The chemical problem at this site is how to hold a small greasy patch while satisfying the charged and polar groups around it. The target is a putative transcription factor, an MBF1-like protein from the Terrabacteria group. It presents an alanine, a leucine and a methionine on a helix, with acids, lysines and asparagines alongside them and in the loop that follows.

Target sequence: MKIYWYNGSKNIIGTRVKKARKMSKPTLTQENLAAKLDLMNIKLDRIALSRIESGDRFVSDYEVVALAKALGVSLDWLLLGK

Starting antibody Fv: VH: QVQLQESGPGLVKPSETLSLTCTVSGFSVNDHAWHWVRQAPGKGLEWLGVILGSDFQAYNTPFTSRLTISVDTSKNQFSLKLSSVTAADTAVYYCARLYLQRLDHWGQGTLVTVSS VL: EIVLTQSPDFQSVTPKEKVTITCRASQSVGDNLHWYQQKPDQSPKLLIKHASTLQSGIPSRFSGSGSGTDFTLTINSLEAEDAATYYCQQLDPEVLTFGQGTKLEIK

In silico complex, binder last:
Amino acid sequence: MKIYWYNGSKNIIGTRVKKARKMSKPTLTQENLAAKLDLMNIKLDRIALSRIESGDRFVSDYEVVALAKALGVSLDWLLLGK
Amino acid sequence: QVQLQESGPGLVKPSETLSLTCTVSGFSVNDHAWHWVRQAPGKGLEWLGVILGSDFQAYNTPFTSRLTISVDTSKNQFSLKLSSVTAADTAVYYCARLYLQRLDHWGQGTLVTVSS
Amino acid sequence: EIVLTQSPDFQSVTPKEKVTITCRASQSVGDNLHWYQQKPDQSPKLLIKHASTLQSGIPSRFSGSGSGTDFTLTINSLEAEDAATYYCQQLDPEVLTFGQGTKLEIK
């Protein structure tokens, strides 16, 4: 299996996931975000989210969509910063 | 160690409101989704609803008009109110934590009897 | 709206026998199917998670299998303490449902 890196990271959204969490009102913990995803039938626990935020885990397209919805941000912003 | 404990009156009169509280220890009540499940005598498990924080609730369809689930962050508790009860609402009521698609922690349950 | 149908509803069983309980989902749930054991006068206890993974502390005589719509709980060499009601459960975003239950009693 080929593993693709982009600028030394396994994903392009991790820093914006963390930023969106911390800018939310009220601020979301990784545990709370994991619980939101759990209700959406997305199996990402706190440890997986921590690895996503640090760029140490690939993120699937359906995980990106779920993260944007749970964080209340657009896909354009999460993926591109726009 | 996570512990869940249900509390509330064991006897409720018909047409009144059933009110129960689940006290959570080991986790912040705002960090997890919490469920209410009931079991009428001799019957199976029936899901009632879920709460996550103060802003998200979802209820099983038969209960949408009668059921309210709420959270009290200061007491680390979540609660259920079921209005207009009948004898059909007699059941053991459980609170439980959702973790990765399953209910991994349950309270011991509390029997509520609806009787005149 | 996903309905879980268990079979059988009731089974009278003999210690040391192999017991099989099934759960059928009305539409695919992938591996998001979990099993609980409820002994008389106790709260349910998580037994098997994600179709086939034993919860910590559960004896190895219990096993689970299946994916999609058809799932099986197996007890190899039944013990008297396994007399209980067994439930399957799924989560379809925000909606949690249980099967109707399977009661095992010792002959």
């Amino acid at each position: 299996m080929k593993i693709y890196w982009y600028n030394g990271s396994k994903n392009i959204i991790g820093t914006r996931v963390k930023k969106a969490r911390k800018m939310s009102k009220p601020t979301l913990t990784q545990e709370n975000l994991a619980a939101k995803l759990d209700l959406m039938n997305i199996k990402l626990d706190r440890i997986a989210l921590s690895r996503i935020e640090s760029g140490d885990r690939f993120v699937s397209d359906y995980e990106v969509v779920a993260l944007a919805k749970a964080l209340g941000v657009s896909l354009d912003w999460l993926l591109l910063g726009k | 160690q996570v512990q869940l404990q249900e509390s509330g009156p064991g006897l409720v009169k018909p047409s009144e409101t059933l009110s129960l509280t689940c006290t959570v220890s080991g986790f912040s009540v705002n960090d997890h989704a919490w469920h209410w499940v009931r079991q009428a005598p001799g019957k199976g498990l029936e899901w009632l609803g879920v709460i996550l924080g103060s802003d998200f609730q979802a209820y099983n369809t038969p209960f949408t008009s009668r059921l309210t689930i709420s959270v009290d962050t200061s007491k680390n508790q979540f609660s259920l109110k079921l209005s207009s009860v009948t004898a059909a609402d007699t059941a053991v009521y459980y609170c439980a934590r959702l973790y990765l698609q399953r209910l991994d922690h349950w309270g011991q349950g509390t029997l509520v009897t609806v009787s005149s | 709206e996903i309905v879980l149908t268990q079979s059988p509803d009731f089974q009278s069983v003999t210690p040391k026998e192999k017991v099989t309980i099934t759960c059928r989902a009305s539409q695919s749930v992938g591996d998001n199917l979990h099993w609980y054991q409820q002994k008389p006068d106790q709260s349910p206890k998580l037994l098997i998670k994600h179709a086939s993974t034993l919860q910590s502390g559960i004896p190895s005589r219990f096993s689970g299998s299946g994916s999609g719509t058809d799932f099986t709980l197996t007890i190899n060499s039944l013990e008297a303490e396994d007399a209980a009601t067994y439930y399957c459960q799924q989560l379809d975003p925000e909606v949690l449902t249980f099967g109707q239950g399977t009661k095992l009693e010792i002959k």

None of these antibodies has been made or assayed, so every structure and outcome here is a prediction. Numbering runs sequentially along each chain rather than by an antibody scheme. Antibody residues are labelled heavy or light, and all others belong to the target.

At the start, the heavy chain's CDR-H1 and CDR-H2 lie along the helix, while CDR-H3 meets Asp38 near its end. The light chain reaches from Leu39 into the following loop, where light Asp31 forms a salt bridge with Lys43.

Round 1 combines heavy V50S and heavy Y99V, and predicted affinity is far lower than for the starting design. Heavy Val50 in CDR-H2 only grazes Leu39, and heavy Tyr99 in CDR-H3 is just as marginal against Asp38 and Asp45. Yet with both side chains reduced, the antibody cannot be placed reliably on the target. They may support the loops that make the contacts, though the pair does not tell us which change does the harm.

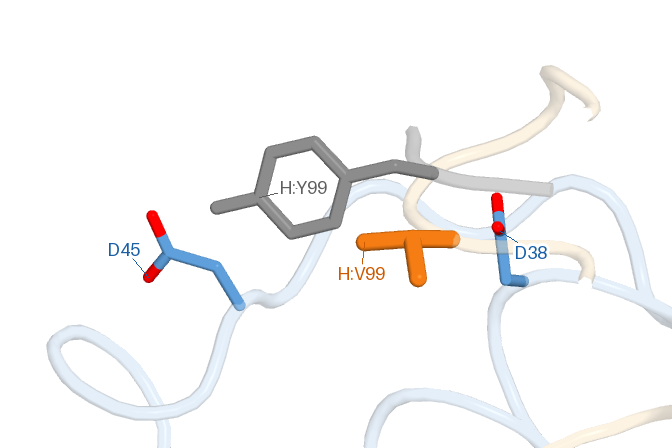
Heavy Y99V beside target Asp38 and Asp45, with the old side chain in gray, the new one in orange and target residues in blue. Throughout, dashed lines are the polar contacts of just the one model drawn; some don't hold up in repeat predictions, and the text doesn't count them.

Heavy H32Y, in round 2, gives a lower predicted affinity. The histidine sits in CDR-H1, just brushing Glu31 and Ala35, and the tyrosine version has no dependable binding geometry. Those faint contacts explain little, but the longer ring may fit poorly between loop and helix.

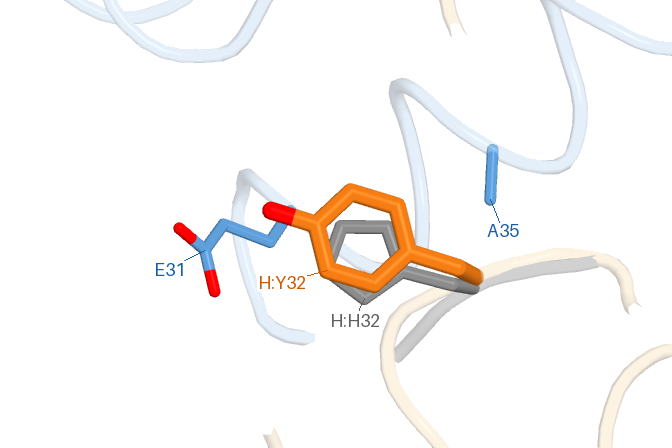
Heavy H32Y near target Glu31 and Ala35.

With heavy D31R and heavy H32L together in round 3, predicted affinity is much lower. Heavy Asp31 hydrogen-bonds to Thr29 and rests against Glu31. Arginine reverses its charge and greatly extends its reach, while leucine removes the polar ring next door. The modelled complex becomes uncertain, and this round alone cannot divide the blame.

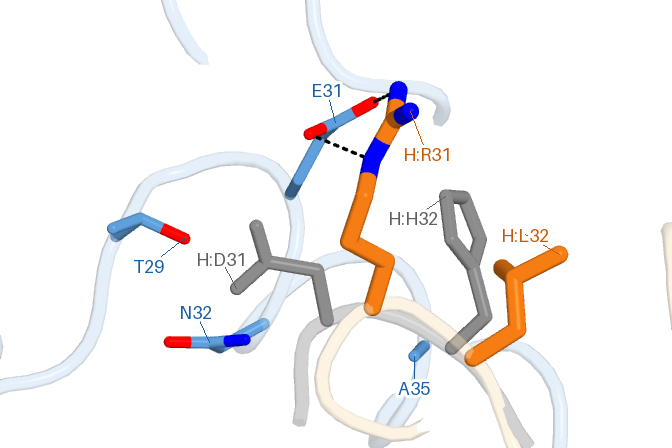
Heavy D31R and H32L with target Thr29, Glu31, Asn32 and Ala35.

Round 4 tries heavy L52K, for which predicted affinity is far lower. Heavy Leu52 in CDR-H2 lies across Ala35, Lys36 and Leu39, covering the hydrophobic face of the helix. A lysine there would put a positive charge on that greasy surface and close to Lys36, which probably explains why no convincing complex emerges.

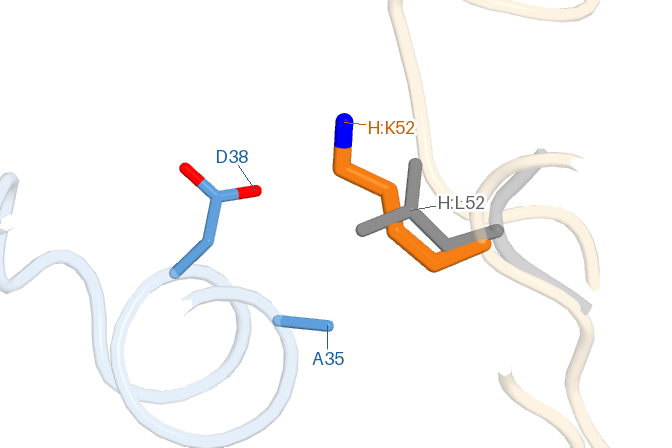
Heavy L52K with target Ala35 and Asp38, the old binder superimposed on the new pose.

In round 5, heavy Q101Y leaves predicted affinity much lower. This CDR-H3 glutamine hydrogen-bonds to Asp38 through both backbone and side chain, and leans on Asn41 and Lys43. Tyrosine yields no trustworthy placement, presumably because a rigid ring cannot put a donor where the flexible amide does.

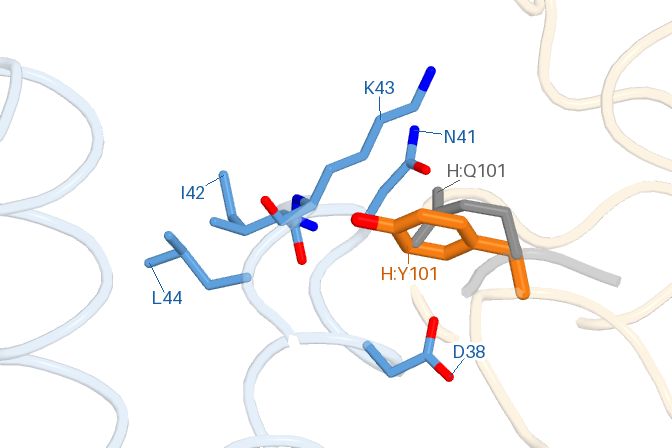
Heavy Q101Y among target Asp38, Asn41, Ile42, Lys43 and Leu44.

Round 6 pairs heavy L100F with light P93D, and predicted affinity is lower. At heavy position 100, phenylalanine keeps the leucine's backbone hydrogen bond to Asp38 and its packing against Lys43 and Asp45. In CDR-L3, light Pro93 sits against Met40 and Asn41, whereas aspartate only skims these and Leu39. A carboxylate is a poor partner for methionine, so suspicion falls on the light-chain change, although it is not isolated.

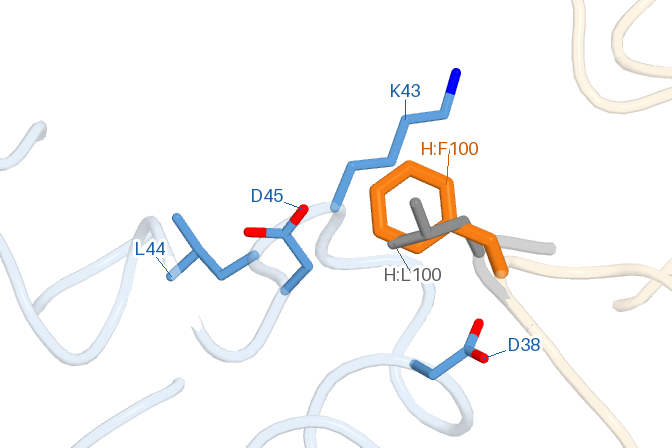
Heavy L100F beside target Asp38, Lys43, Leu44 and Asp45.

Light E94G, in round 7, gives a higher predicted affinity and replaces the starting design as the running best. Glutamate and glycine make the same backbone-to-backbone hydrogen bond from CDR-L3 to Leu39, so that contact does not explain the gain. Glycine may let the turn relax, or it may help to shed a charge that has no partner on the target.

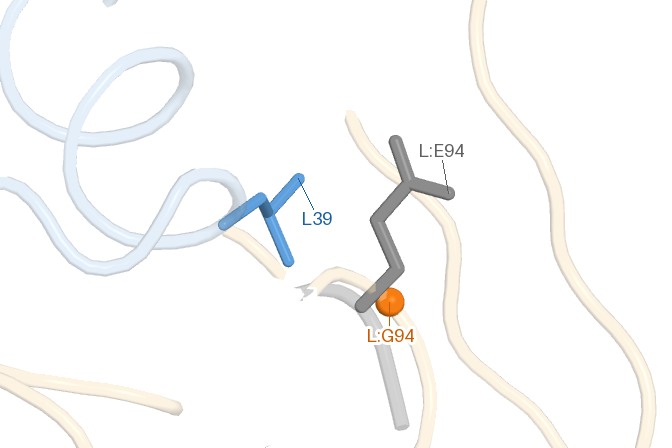
Light E94G next to target Leu39.

Round 8 adds heavy Q101H to that design, and predicted affinity is lower. Histidine retains the backbone hydrogen bond to Asp38 and the packing on Asn41 and Lys43, and even adds a hydrogen bond to Asn41. However, it loses the glutamine side chain's bonds to both the backbone and the carboxylate of Asp38, and light Pro93 eases off Met40. The new bond seems a poor trade for these.

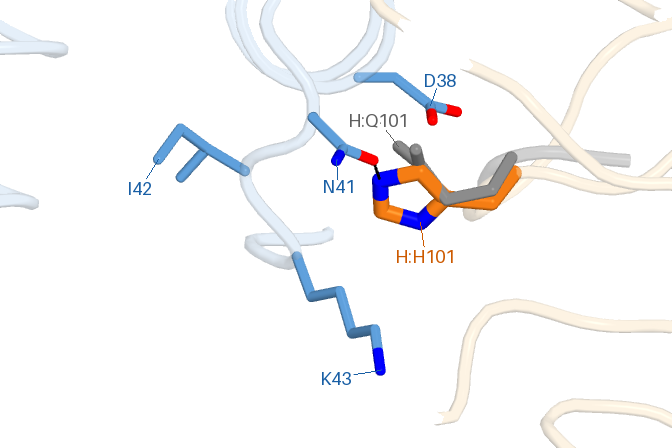
Heavy Q101H with target Asp38, Asn41, Ile42 and Lys43.

With heavy F56W in round 9, predicted affinity is essentially unchanged, and the running best keeps its phenylalanine. Either ring rests on Leu39 from CDR-H2. Heavy Asp31 picks up some packing against Thr29, but the larger indole brings no evident benefit.

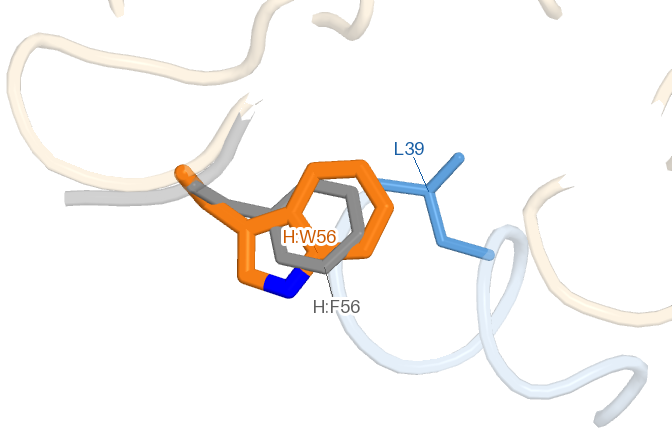
Heavy F56W against target Leu39.

Round 10 takes heavy H32L on its own: predicted affinity is far lower. The histidine's glancing contact with Glu31 and Ala35 gives way to a complex too uncertain to interpret. This change is therefore damaging alone and could account for round 3. Since tyrosine also does worse, the imidazole's particular size and polarity probably matter, perhaps in shaping CDR-H1.

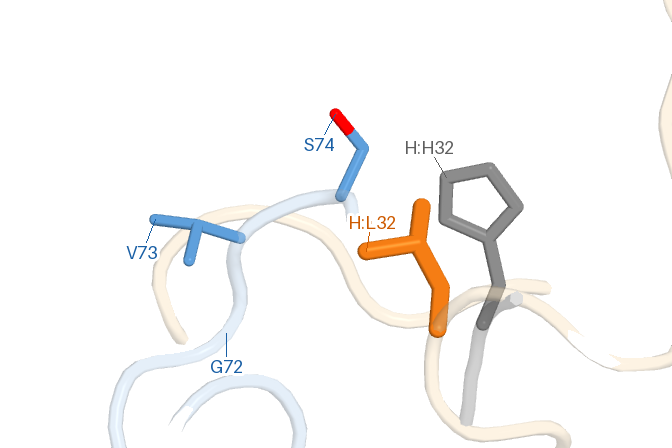
Heavy L32 after the H32L change, with target Gly72, Val73 and Ser74 and the old binder superimposed on the new pose.

Heavy D31R and heavy Q101H come together in round 11, and predicted affinity is much lower. The changes replace the side chains that hydrogen-bond to Thr29 and Asp38, and no reliable pose remains. The loss exceeds that of Q101H alone, suggesting that arginine carries a cost of its own, at least in this pairing.

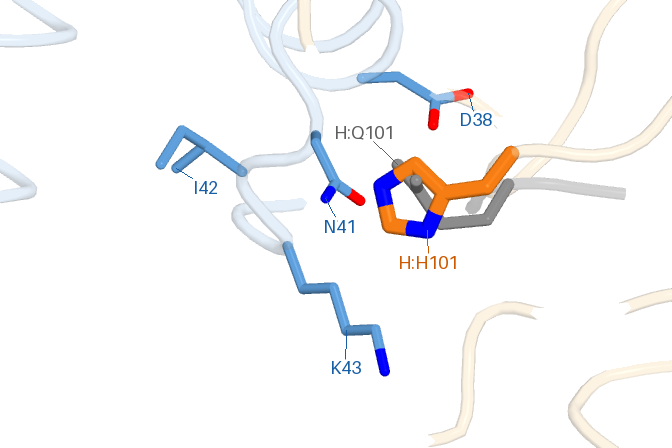
Heavy Q101H near target Asp38, Asn41, Ile42 and Lys43.

For heavy Q101R, in round 12, predicted affinity is far lower. Arginine might look like a natural partner for Asp38, but the antibody no longer settles into a credible position. It is probably too long to reproduce the glutamine's hydrogen bonds, and it would bring positive charge close to Lys43.

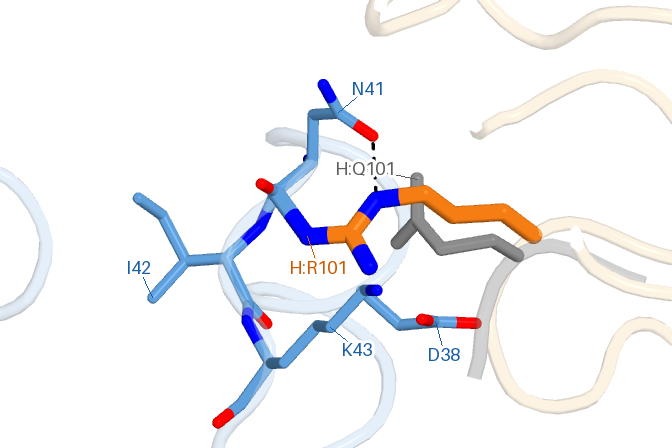
Heavy Q101R among target Asp38, Asn41, Ile42 and Lys43.

Round 13 combines light V29I and light D92Y; predicted affinity is higher, and both join the running best. Neither valine nor isoleucine at this CDR-L1 position makes lasting contact with the target. Light Asp92 in CDR-L3 grazes Asn41, and the tyrosine has no persistent contact at all. The interface thus offers no direct explanation. Better packing within the light-chain loops is plausible, but neither change can be credited separately.

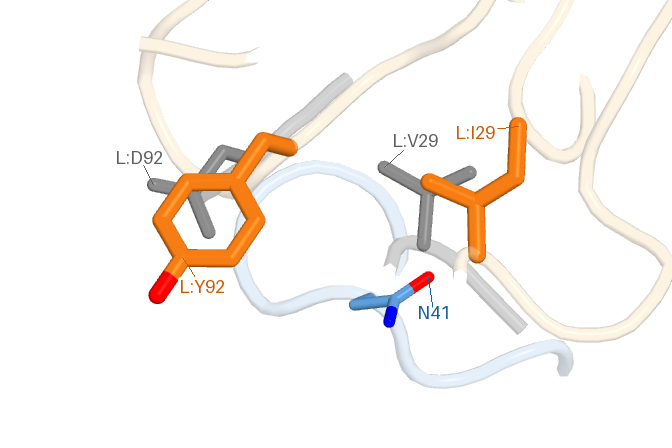
Light D92Y and V29I with target Asn41.

In round 14, light P93F makes predicted affinity higher and is carried forward. Phenylalanine keeps the proline's packing against Met40 and Asn41 and adds a backbone hydrogen bond to Asn41. Replacing proline frees a backbone NH, and aromatic rings pair well with methionine, so both features may contribute. The gain comes even though Asn41 loses its packing with heavy Gln101 and a hydrogen bond from light Asn32.

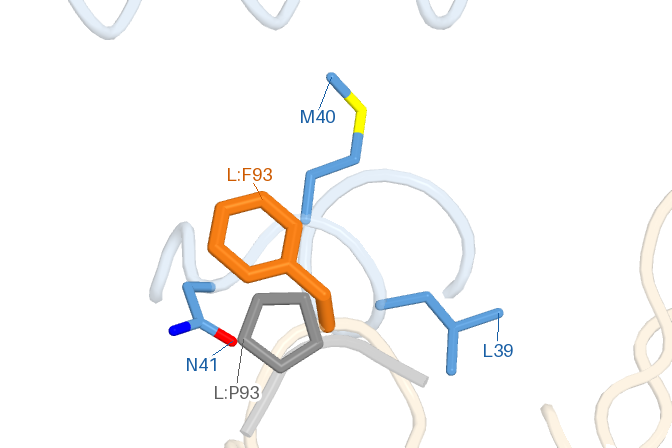
Light P93F beside target Leu39, Met40 and Asn41.

Heavy L100V, in round 15, leaves predicted affinity about the same, so leucine stays. Valine preserves the backbone bond to Asp38 and the contact with Lys43 but no longer reaches Asp45, and heavy Leu98 comes away from Leu39. Those lost contacts appear to matter little here.

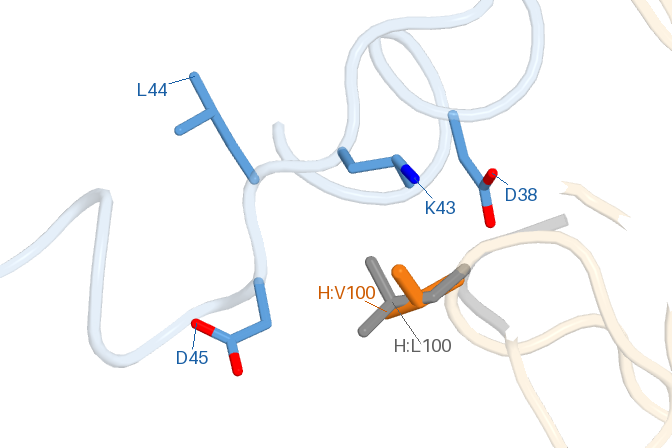
Heavy L100V with target Asp38, Lys43, Leu44 and Asp45.

The best design overall is the one from round 14, with light V29I, D92Y, P93F and E94G and an unchanged heavy chain. Its predicted affinity is far higher than that of the start, and its interface is modelled with confidence.

Final sequence: VH: QVQLQESGPGLVKPSETLSLTCTVSGFSVNDHAWHWVRQAPGKGLEWLGVILGSDFQAYNTPFTSRLTISVDTSKNQFSLKLSSVTAADTAVYYCARLYLQRLDHWGQGTLVTVSS VL: EIVLTQSPDFQSVTPKEKVTITCRASQSIGDNLHWYQQKPDQSPKLLIKHASTLQSGIPSRFSGSGSGTDFTLTINSLEAEDAATYYCQQLYFGVLTFGQGTKLEIK

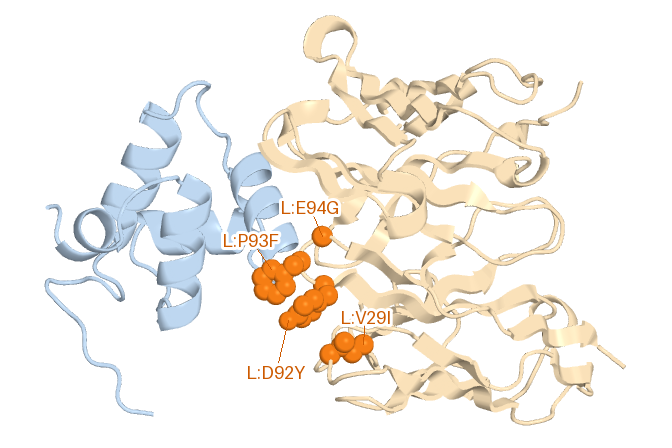
The whole final complex, with the target in pale blue, the binder in pale orange and side chains that differ from the start as orange spheres.

For this target, the predictions favor a hydrophobic cover over Leu39, bordered by precisely placed polar groups. Heavy Leu52 supplies that cover along with heavy Ala33, heavy Leu98 and an aromatic ring at heavy position 56, where phenylalanine and tryptophan serve about equally. Asp38 is best met by glutamine at heavy position 101 and by the backbone of heavy position 100, which accepts leucine or valine. At one edge, heavy Asp31 and heavy His32 are preferred against Thr29 and Glu31. The target's lysines find acidic partners, heavy Asp55 for Lys36 and light Asp31 for Lys43, though neither pairing is varied here.

In the light chain, the predictions favor phenylalanine at position 93 against Met40 and Asn41, glycine at 94, and isoleucine at 29 together with tyrosine at 92. They argue against a lysine on the hydrophobic patch, against tyrosine, histidine or arginine in place of heavy Gln101, and probably against acids along this stretch of CDR-L3. They also discourage treating a residue as expendable because it hardly touches the target, since replacing heavy His32, or heavy Val50 and heavy Tyr99 together, lowers predicted affinity.